The binder, a nanobody, covers a largely hydrophobic surface of D-lyxose ketol-isomerase from Legionella, made of strands and bordered by loops that carry charged and polar side chains. Every statement about binding here rests on computed structures and outcomes, with nothing measured in the laboratory.

Target sequence: MDDSSFREIIAKDEDFLIFKLNIDKDTNLPNHKPKGQTTIIPIRGKGYLTKNGDKIEIKPGTAIGLTPNDTHCLVTETSLEVLVVEIL

Starting nanobody: QVQLVESGGGLVQPGGSLRLSCAASGSISSLFVVGWYRQAPGEQRESVASMFIAGYTFYADSVKGRFTISRDNAKNTVALQMNSLKPEDTAVYYCHALRLGKRGLPVYWGQGTQVTVSS

Here is the predicted structure of the unmutated complex.
Amino acid sequence: MDDSSFREIIAKDEDFLIFKLNIDKDTNLPNHKPKGQTTIIPIRGKGYLTKNGDKIEIKPGTAIGLTPNDTHCLVTETSLEVLVVEIL
Amino acid sequence: QVQLVESGGGLVQPGGSLRLSCAASGSISSLFVVGWYRQAPGEQRESVASMFIAGYTFYADSVKGRFTISRDNAKNTVALQMNSLKPEDTAVYYCHALRLGKRGLPVYWGQGTQVTVSS
């Protein structure tokens, strides 16, 4: 689980946390509650995110918004790189 | 709605430079993320560079130190300065923007501009 993904901090200040998340192919990352409003911006690869029971595609050209009240899990179909922007 | 139109692509020799420009219709100052993706033949589209609200930037590892993203809110443009170009940079380059909205995250794409790096 942790060995199949890692994150790289791009920027952090009082208002924002921006990081890159790299996830191996065929990975299921379990439910995670974000600290604040979160935007997932795919760099490359594909997969999907289950958001409150709804399946949402992850691929370049999409953007996924999450709030602290959303429950979600992320499943990769290929190796996946995403940018994550958290508003604190 | 935001419409994005790229320009500045072309043919250049390895080691050369190009500057891509993306003109936006509608206020670019309200955009949460602006950036550039590229797609080579037979490859998946990938993010190259992004500029976030507050001016933070992201660059793909393959272009760090060679490419610079910039934004001119007064001219409503986003630019990508590409230096030390390599044949591997050959692709169609797409301007990309993301707006925060109450009903999802509206995503906008340009039509693309071809960049060819060849001897």
């Amino acid at each position: 689980m942790d060995d199949s993904s890692f994150r790289e901090i791009i920027a952090k200040d009082e208002d924002f946390l921006i990081f890159k998340l790299n996830i191996d192919k065929d990975t299921n990352l379990p439910n995670h509650k974000p600290k604040g409003q979160t935007t997932i911006i795919p760099i490359r690869g594909k997969g999907y995110l289950t958001k409150n029971g709804d399946k949402i595609e992850i691929k370049p050209g999409t953007a996924i918004g999450l709030t602290p009240n959303d429950t979600h899990c992320l499943v990769t179909e290929t190796s996946l790189e995403v940018l994550v922007v958290e508003i604190l | 709605q935001v419409q994005l139109v790229e320009s500045g692509g072309g043919l250049v020799q390895p080691g050369g430079s190009l500057r891509l420009s993306c003109a936006a219709s509608g206020s670019i100052s309200s955009l949460f993320v602006v950036g550039w993706y590229r797609q080579a033949p037979g490859e998946q589209r990938e993010s190259v560079a992004s500029m976030f609200i507050a001016g933070y930037t992201f660059y793909a590892d393959s272009v760090k130190g060679r490419f610079t993203i910039s934004r001119d809110n007064a001219k409503n443009t986003v630019a990508l300065q590409m230096n030390s170009l390599k044949p591997e940079d050959t692709a169609v380059y797409y301007c990309h923007a993301l707006r925060l909205g109450k009903r999802g995250l509206p995503v906008y794409w340009g039509q693309g501009t071809q960049v060819t790096v060849s001897s």

Residues are numbered sequentially along each chain, not by an antibody scheme. In the starting model, the binder's CDR2 lies across the target's strands, with CDR1 and CDR3 alongside. The framework takes part too: binder Ser47 forms a backbone hydrogen bond with target Ile43, and binder Glu46 a salt bridge with target Arg44. Each step is compared with the running best, initially this design.

## Step 1: V107D

What happens when the binder's Val107, in CDR3, becomes aspartate?

Prediction: The variant ranks worse. Valine only grazes the target's Gly61 and Ala63, and with aspartate the binder cannot be placed reliably. Neither target residue offers a positive charge, so the carboxylate may lose water without gaining a partner.

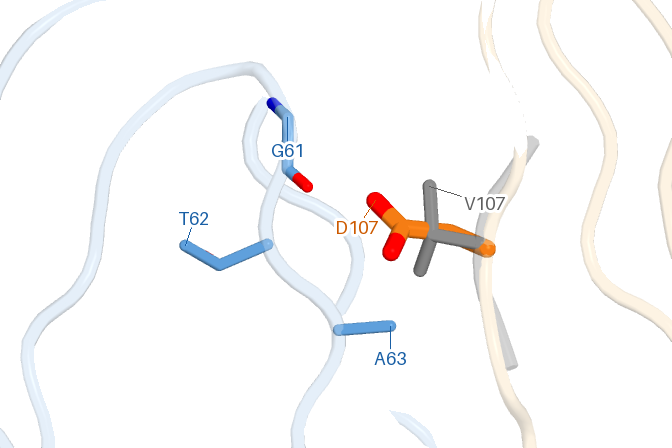
V107D overlaid on the earlier pose near target Gly61, Thr62 and Ala63, with the old side chain gray, the new one orange and target residues blue. In every panel, a dashed line is a polar contact in that particular model; the text goes by what most predictions agree on, which may be fewer bonds.

## Step 2: F58E

How does glutamate fare in place of the binder's Phe58, in CDR2?

Prediction: The effect is negative. Phenylalanine rests against the target's Ile10, Ile43 and Leu83, whereas the glutamate variant has no dependable pose. These side chains are all hydrocarbon, probably a poor setting for a charge.

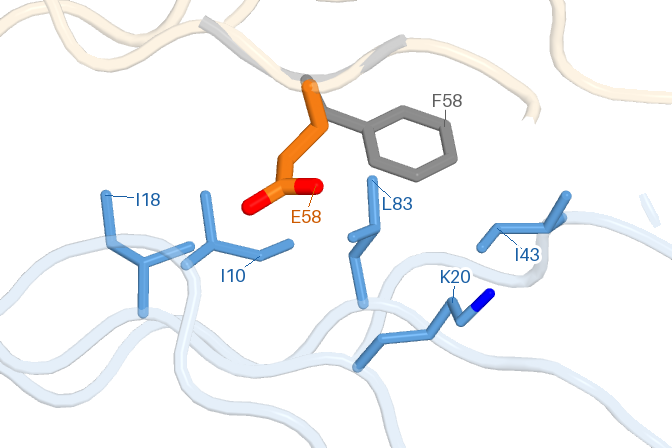
F58E overlaid on the earlier pose, with target Ile10, Ile18, Lys20, Ile43 and Leu83.

## Step 3: F58V

What if binder position 58 takes a small hydrophobic residue, valine?

Prediction: This design is predicted to bind more weakly, and its placement is uncertain. Valine is presumably too short to span the target's Ile10, Ile43 and Leu83 as the ring does. Hydrophobic character alone seems insufficient.

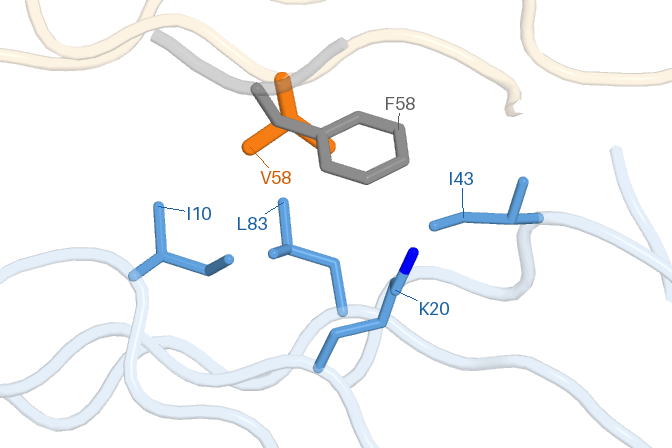
F58V with target Ile10, Lys20, Ile43 and Leu83.

## Step 4: F58K

And what does lysine do at the same binder position?

Prediction: The swap is predicted to be damaging, again leaving no trustworthy pose. Lysine has length, but it is narrow, flexible and charged at the tip. Taken together, the swaps here suggest that the target's Ile10, Ile43 and Leu83 prefer a broad nonpolar surface, so Phe58 stays.

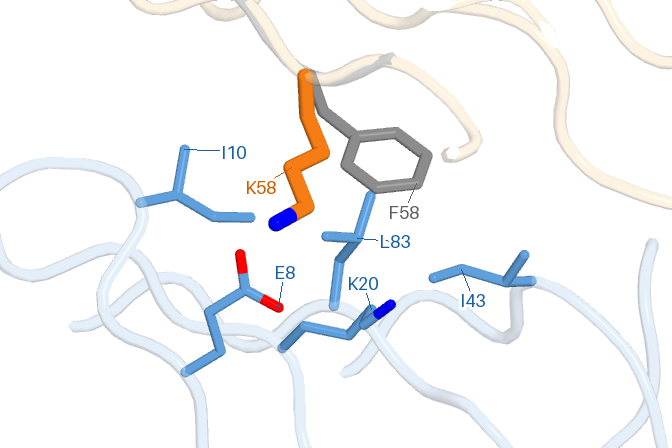
F58K overlaid on the earlier pose, with target Glu8, Ile10, Lys20, Ile43 and Leu83.

## Step 5: L98Y

How does the interface respond to tyrosine in place of the binder's Leu98, in CDR3?

Prediction: The swap is predicted to be tolerated, with little change in rank. Tyrosine covers the target's Ile41 and Ala63 just as leucine does. Binder Trp109 gains a hydrogen bond to the backbone of target Gly61, while binder Phe32, Tyr56 and Leu105 lose packing against target Thr39, Ile18 and Gly65, respectively. Gains and losses may cancel, and the running best keeps leucine.

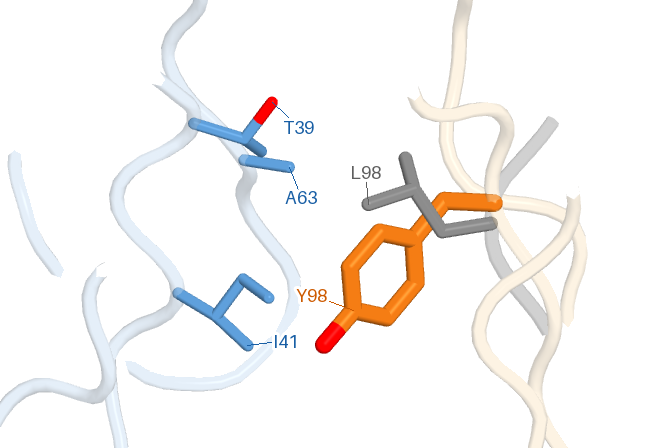
L98Y with target Thr39, Ile41 and Ala63.

## Step 6: A54S

What follows from changing the binder's Ala54, in CDR2, to serine?

Prediction: The design ranks worse. Alanine makes only glancing contact with target Phe16, and the serine variant cannot be positioned with confidence. The contacts do not explain why such a small change matters.

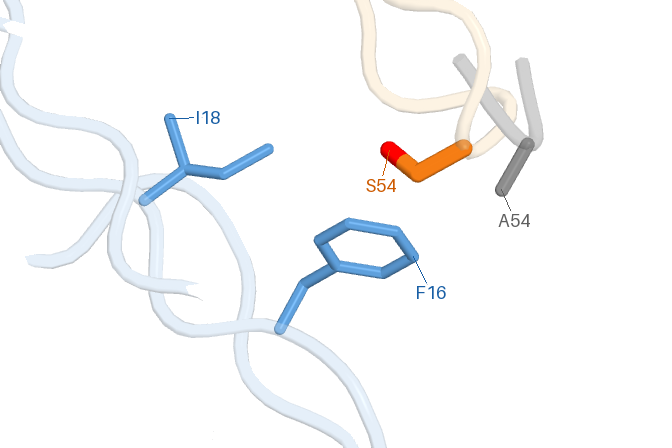
A54S overlaid on the earlier pose, with target Phe16 and Ile18.

## Step 7: L98P

How does proline compare with leucine at binder position 98?

Prediction: The modelled interface deteriorates, with no reliable pose remaining. Leucine and tyrosine both reach the target's Ile41 and Ala63. Proline is shorter and lacks a backbone NH, so it may both fall short of them and distort the base of CDR3.

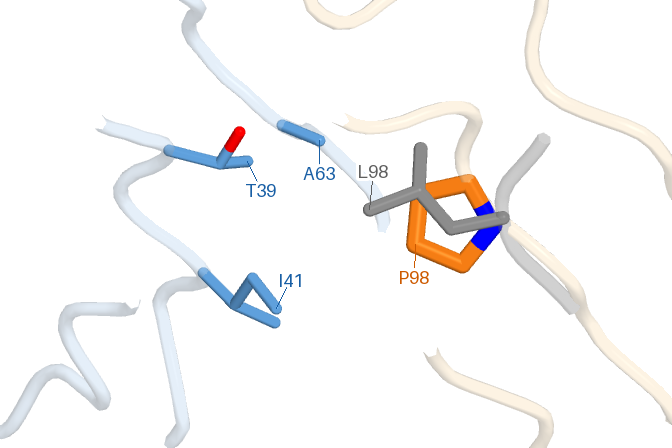
L98P with target Thr39, Ile41 and Ala63.

## Step 8: Y56N

What is the effect of asparagine in place of the binder's Tyr56, in CDR2?

Prediction: The variant is predicted to bind more weakly, and its pose is in doubt. Tyrosine lies against the target's Ala11, Asp13 and Ile18 and forms a hydrogen bond with Asp13. Asparagine can also make hydrogen bonds, but probably lacks the reach and surface to do both jobs.

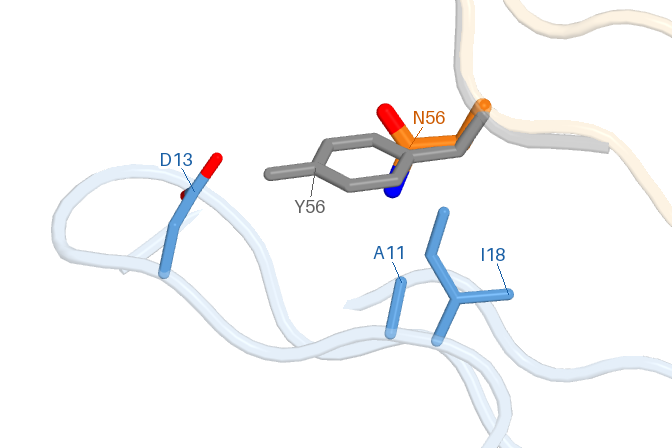
Y56N overlaid on the earlier pose, with target Ala11, Asp13 and Ile18.

## Step 9: L100I

What happens when the binder's Leu100, in CDR3, becomes its isomer isoleucine?

Prediction: The effect is negative. Leucine merely brushes target Thr39, yet the isoleucine variant has no convincing placement. Branching nearer the backbone might alter the loop's shape, though the contacts give no explanation.

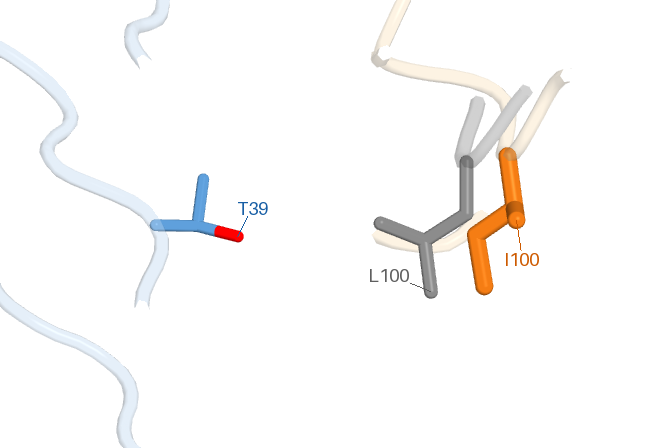
L100I overlaid on the earlier pose, with target Thr39.

## Step 10: L105P

What does proline do in place of the binder's Leu105, in CDR3?

Prediction: The modelled interface improves greatly, and this becomes the running best. Leucine touches the target's Thr39, Ala63, Ile64 and Gly65, and proline keeps all but Thr39. Binder Phe32 also loses Thr39, but binder Leu100 now meets target Ile87, and binder Lys102 meets target Thr67. Since the new contacts lie elsewhere in CDR3, proline may work by holding the loop in a shape that fits the target.

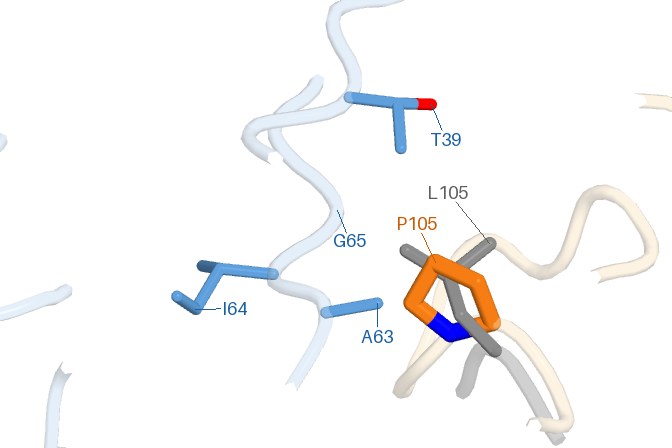
L105P with target Thr39, Ala63, Ile64 and Gly65.

## Step 11: F32L

With Pro105 carried forward, how does leucine fare in place of the binder's Phe32, in CDR1?

Prediction: The rank is essentially unchanged. Phenylalanine leans on target Val85, while leucine leans on target Thr39 instead, and binder Tyr56 loses its packing against target Asp13. Either hydrophobic side chain seems able to find a partner here. The running best retains Phe32.

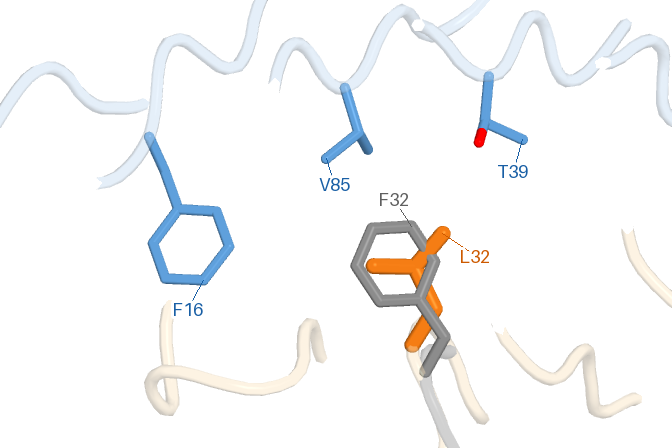
F32L with target Phe16, Thr39 and Val85.

## Step 12: V107D

What does aspartate at binder position 107 do now that Pro105 is nearby?

Prediction: The design ranks far worse. Valine still only skims the target's Gly61 and Ala63, and aspartate again leaves the pose unresolved. Seeing this in both backgrounds supports the idea that a negative charge is unwelcome here, although an effect on the loop itself is also possible.

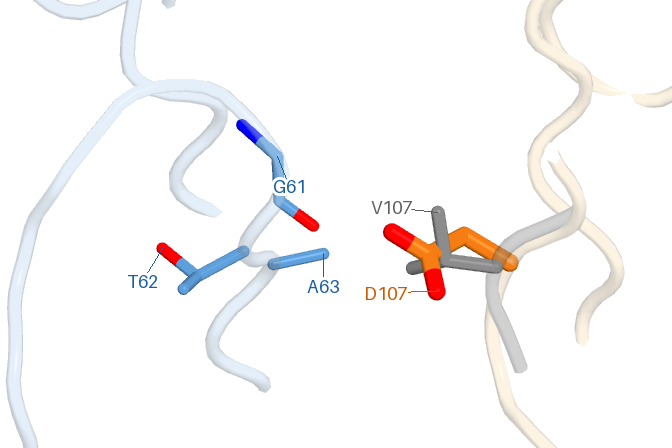
V107D overlaid on the earlier pose, with target Gly61, Thr62 and Ala63.

## Step 13: P105A

What if the binder's Pro105 becomes alanine?

Prediction: The swap is predicted to be damaging. Proline sits against the target's Ala63, Ile64 and Gly65, whereas alanine only grazes Thr39 and Ala63. The contacts of binder Leu100 with target Ile87 and binder Lys102 with target Thr67 disappear, as does the packing of binder Tyr56 against target Asp13. Proline's advantage over leucine therefore seems to come from the ring's shape and rigidity more than from being smaller.

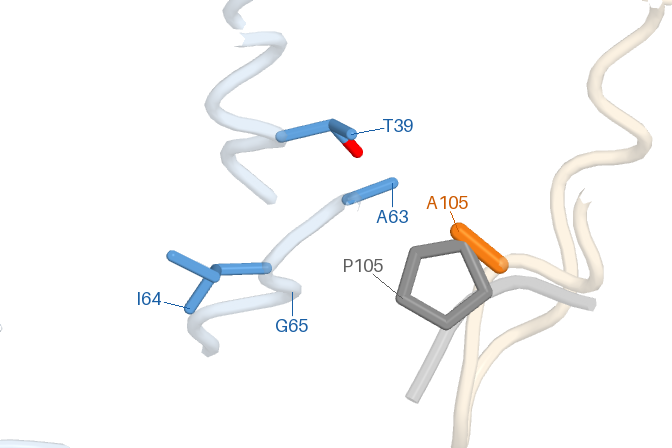
P105A with target Thr39, Ala63, Ile64 and Gly65.

## Step 14: S50W

How does tryptophan fare in place of the binder's Ser50, in CDR2?

Prediction: The effect is negative. Serine scarcely reaches target Leu83, while tryptophan presses against both Ile41 and Leu83. Binder Tyr37 gains a hydrogen bond to the backbone of target Gly61, and binder Tyr56 and Phe58 pick up target Phe16 and Lys20, respectively.

However, binder Gln44 loses its hydrogen bond and packing with target Gly45, and binder Glu46 loses its salt bridge with target Arg44. The bulky ring may shift the nanobody, costing more at the framework than it adds elsewhere.

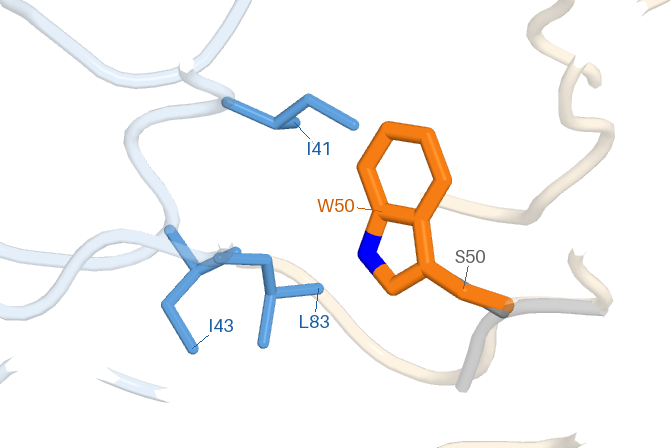
S50W with target Ile41, Ile43 and Leu83.

## Step 15: A54K

What happens when the binder's Ala54 becomes lysine?

Prediction: The variant is predicted to bind more tightly and becomes the running best. In the preceding model, alanine rests on target Phe16. Lysine keeps that contact, lies along target Asp13 and forms salt bridges with Asp13 and Asp15. Binder Tyr56 trades target Ile18 for Phe16, and binder Leu100 gains target Thr39.

Lysine probably suits this edge because its carbon chain can cover the aromatic ring while its charged tip reaches the acids. Serine, tried on the starting design, offers neither that length nor that charge.

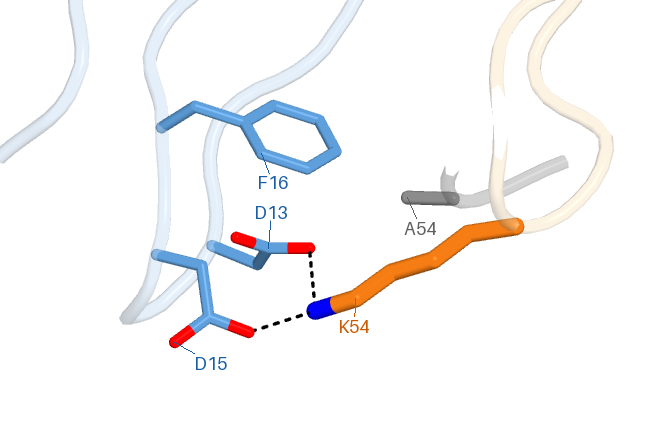
A54K with target Asp13, Asp15 and Phe16.

## Step 16: L98A

With Lys54 and Pro105 in place, what does alanine do at binder position 98?

Prediction: The modelled interface deteriorates. Leucine rests on target Ile41, while alanine keeps no consistent contact with the target. With tyrosine tolerated and proline unfavorable earlier, this position appears to need a side chain long enough to reach Ile41.

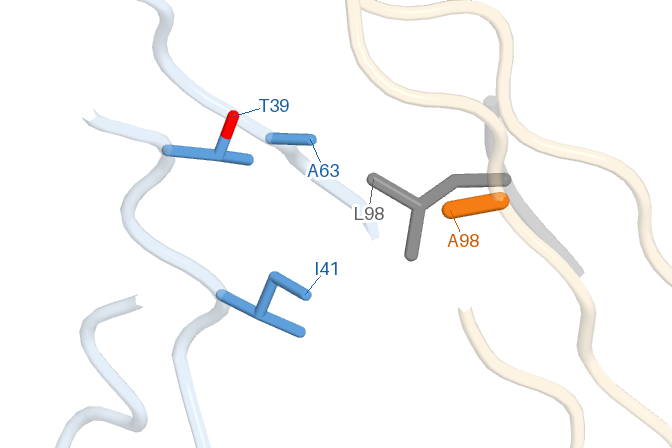
L98A with target Thr39, Ile41 and Ala63.

## The resulting design

The best design overall carries L105P and A54K. It ranks far better than the start, though confidence in its predicted interface is only moderate.

Final nanobody: QVQLVESGGGLVQPGGSLRLSCAASGSISSLFVVGWYRQAPGEQRESVASMFIKGYTFYADSVKGRFTISRDNAKNTVALQMNSLKPEDTAVYYCHALRLGKRGPPVYWGQGTQVTVSS

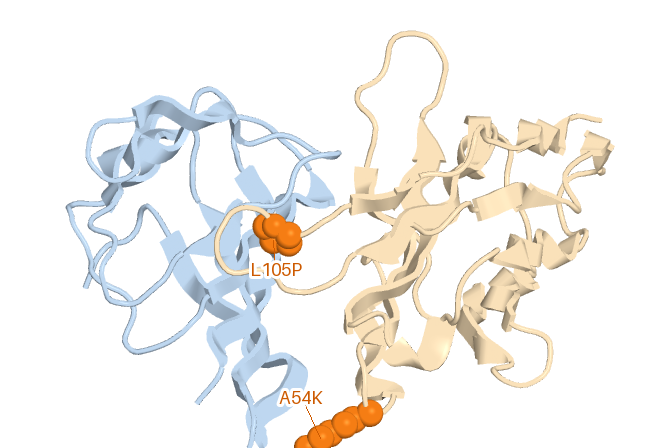
The whole final complex, with the target pale blue, the binder pale orange and the side chains changed by A54K and L105P as orange spheres.

## What this target wants

The predictions favor substantial hydrophobic side chains over the target's strands: binder Phe58 against Ile10, Ile43 and Leu83, and leucine or tyrosine at binder position 98 against Ile41. Binder position 32 accepts phenylalanine or leucine. Binder Phe52 and Ile53 add packing on target Ile18, Val85 and Phe16, but were never varied.

At the acidic edge, the models favor a long, positive Lys54 on the binder facing target Asp13 and Asp15, with binder Tyr56 supplying both a ring and a hydrogen bond. In CDR3 they favor Pro105 against target Ala63, Ile64 and Gly65, with binder Leu100 reaching target Thr39 and Ile87. The framework's polar contacts, from binder Tyr37, Gln44, Glu46 and Ser47 to the target stretch from Pro42 to Gly45, appear worth preserving.

On the binder, the predictions argue against charged or small residues at 58, short side chains at 56 and 98, alanine at 105, aspartate at 107 and the bulk of tryptophan at 50. Even serine at 54 and isoleucine at 100 rank worse, so a position with little contact should not be assumed free to change.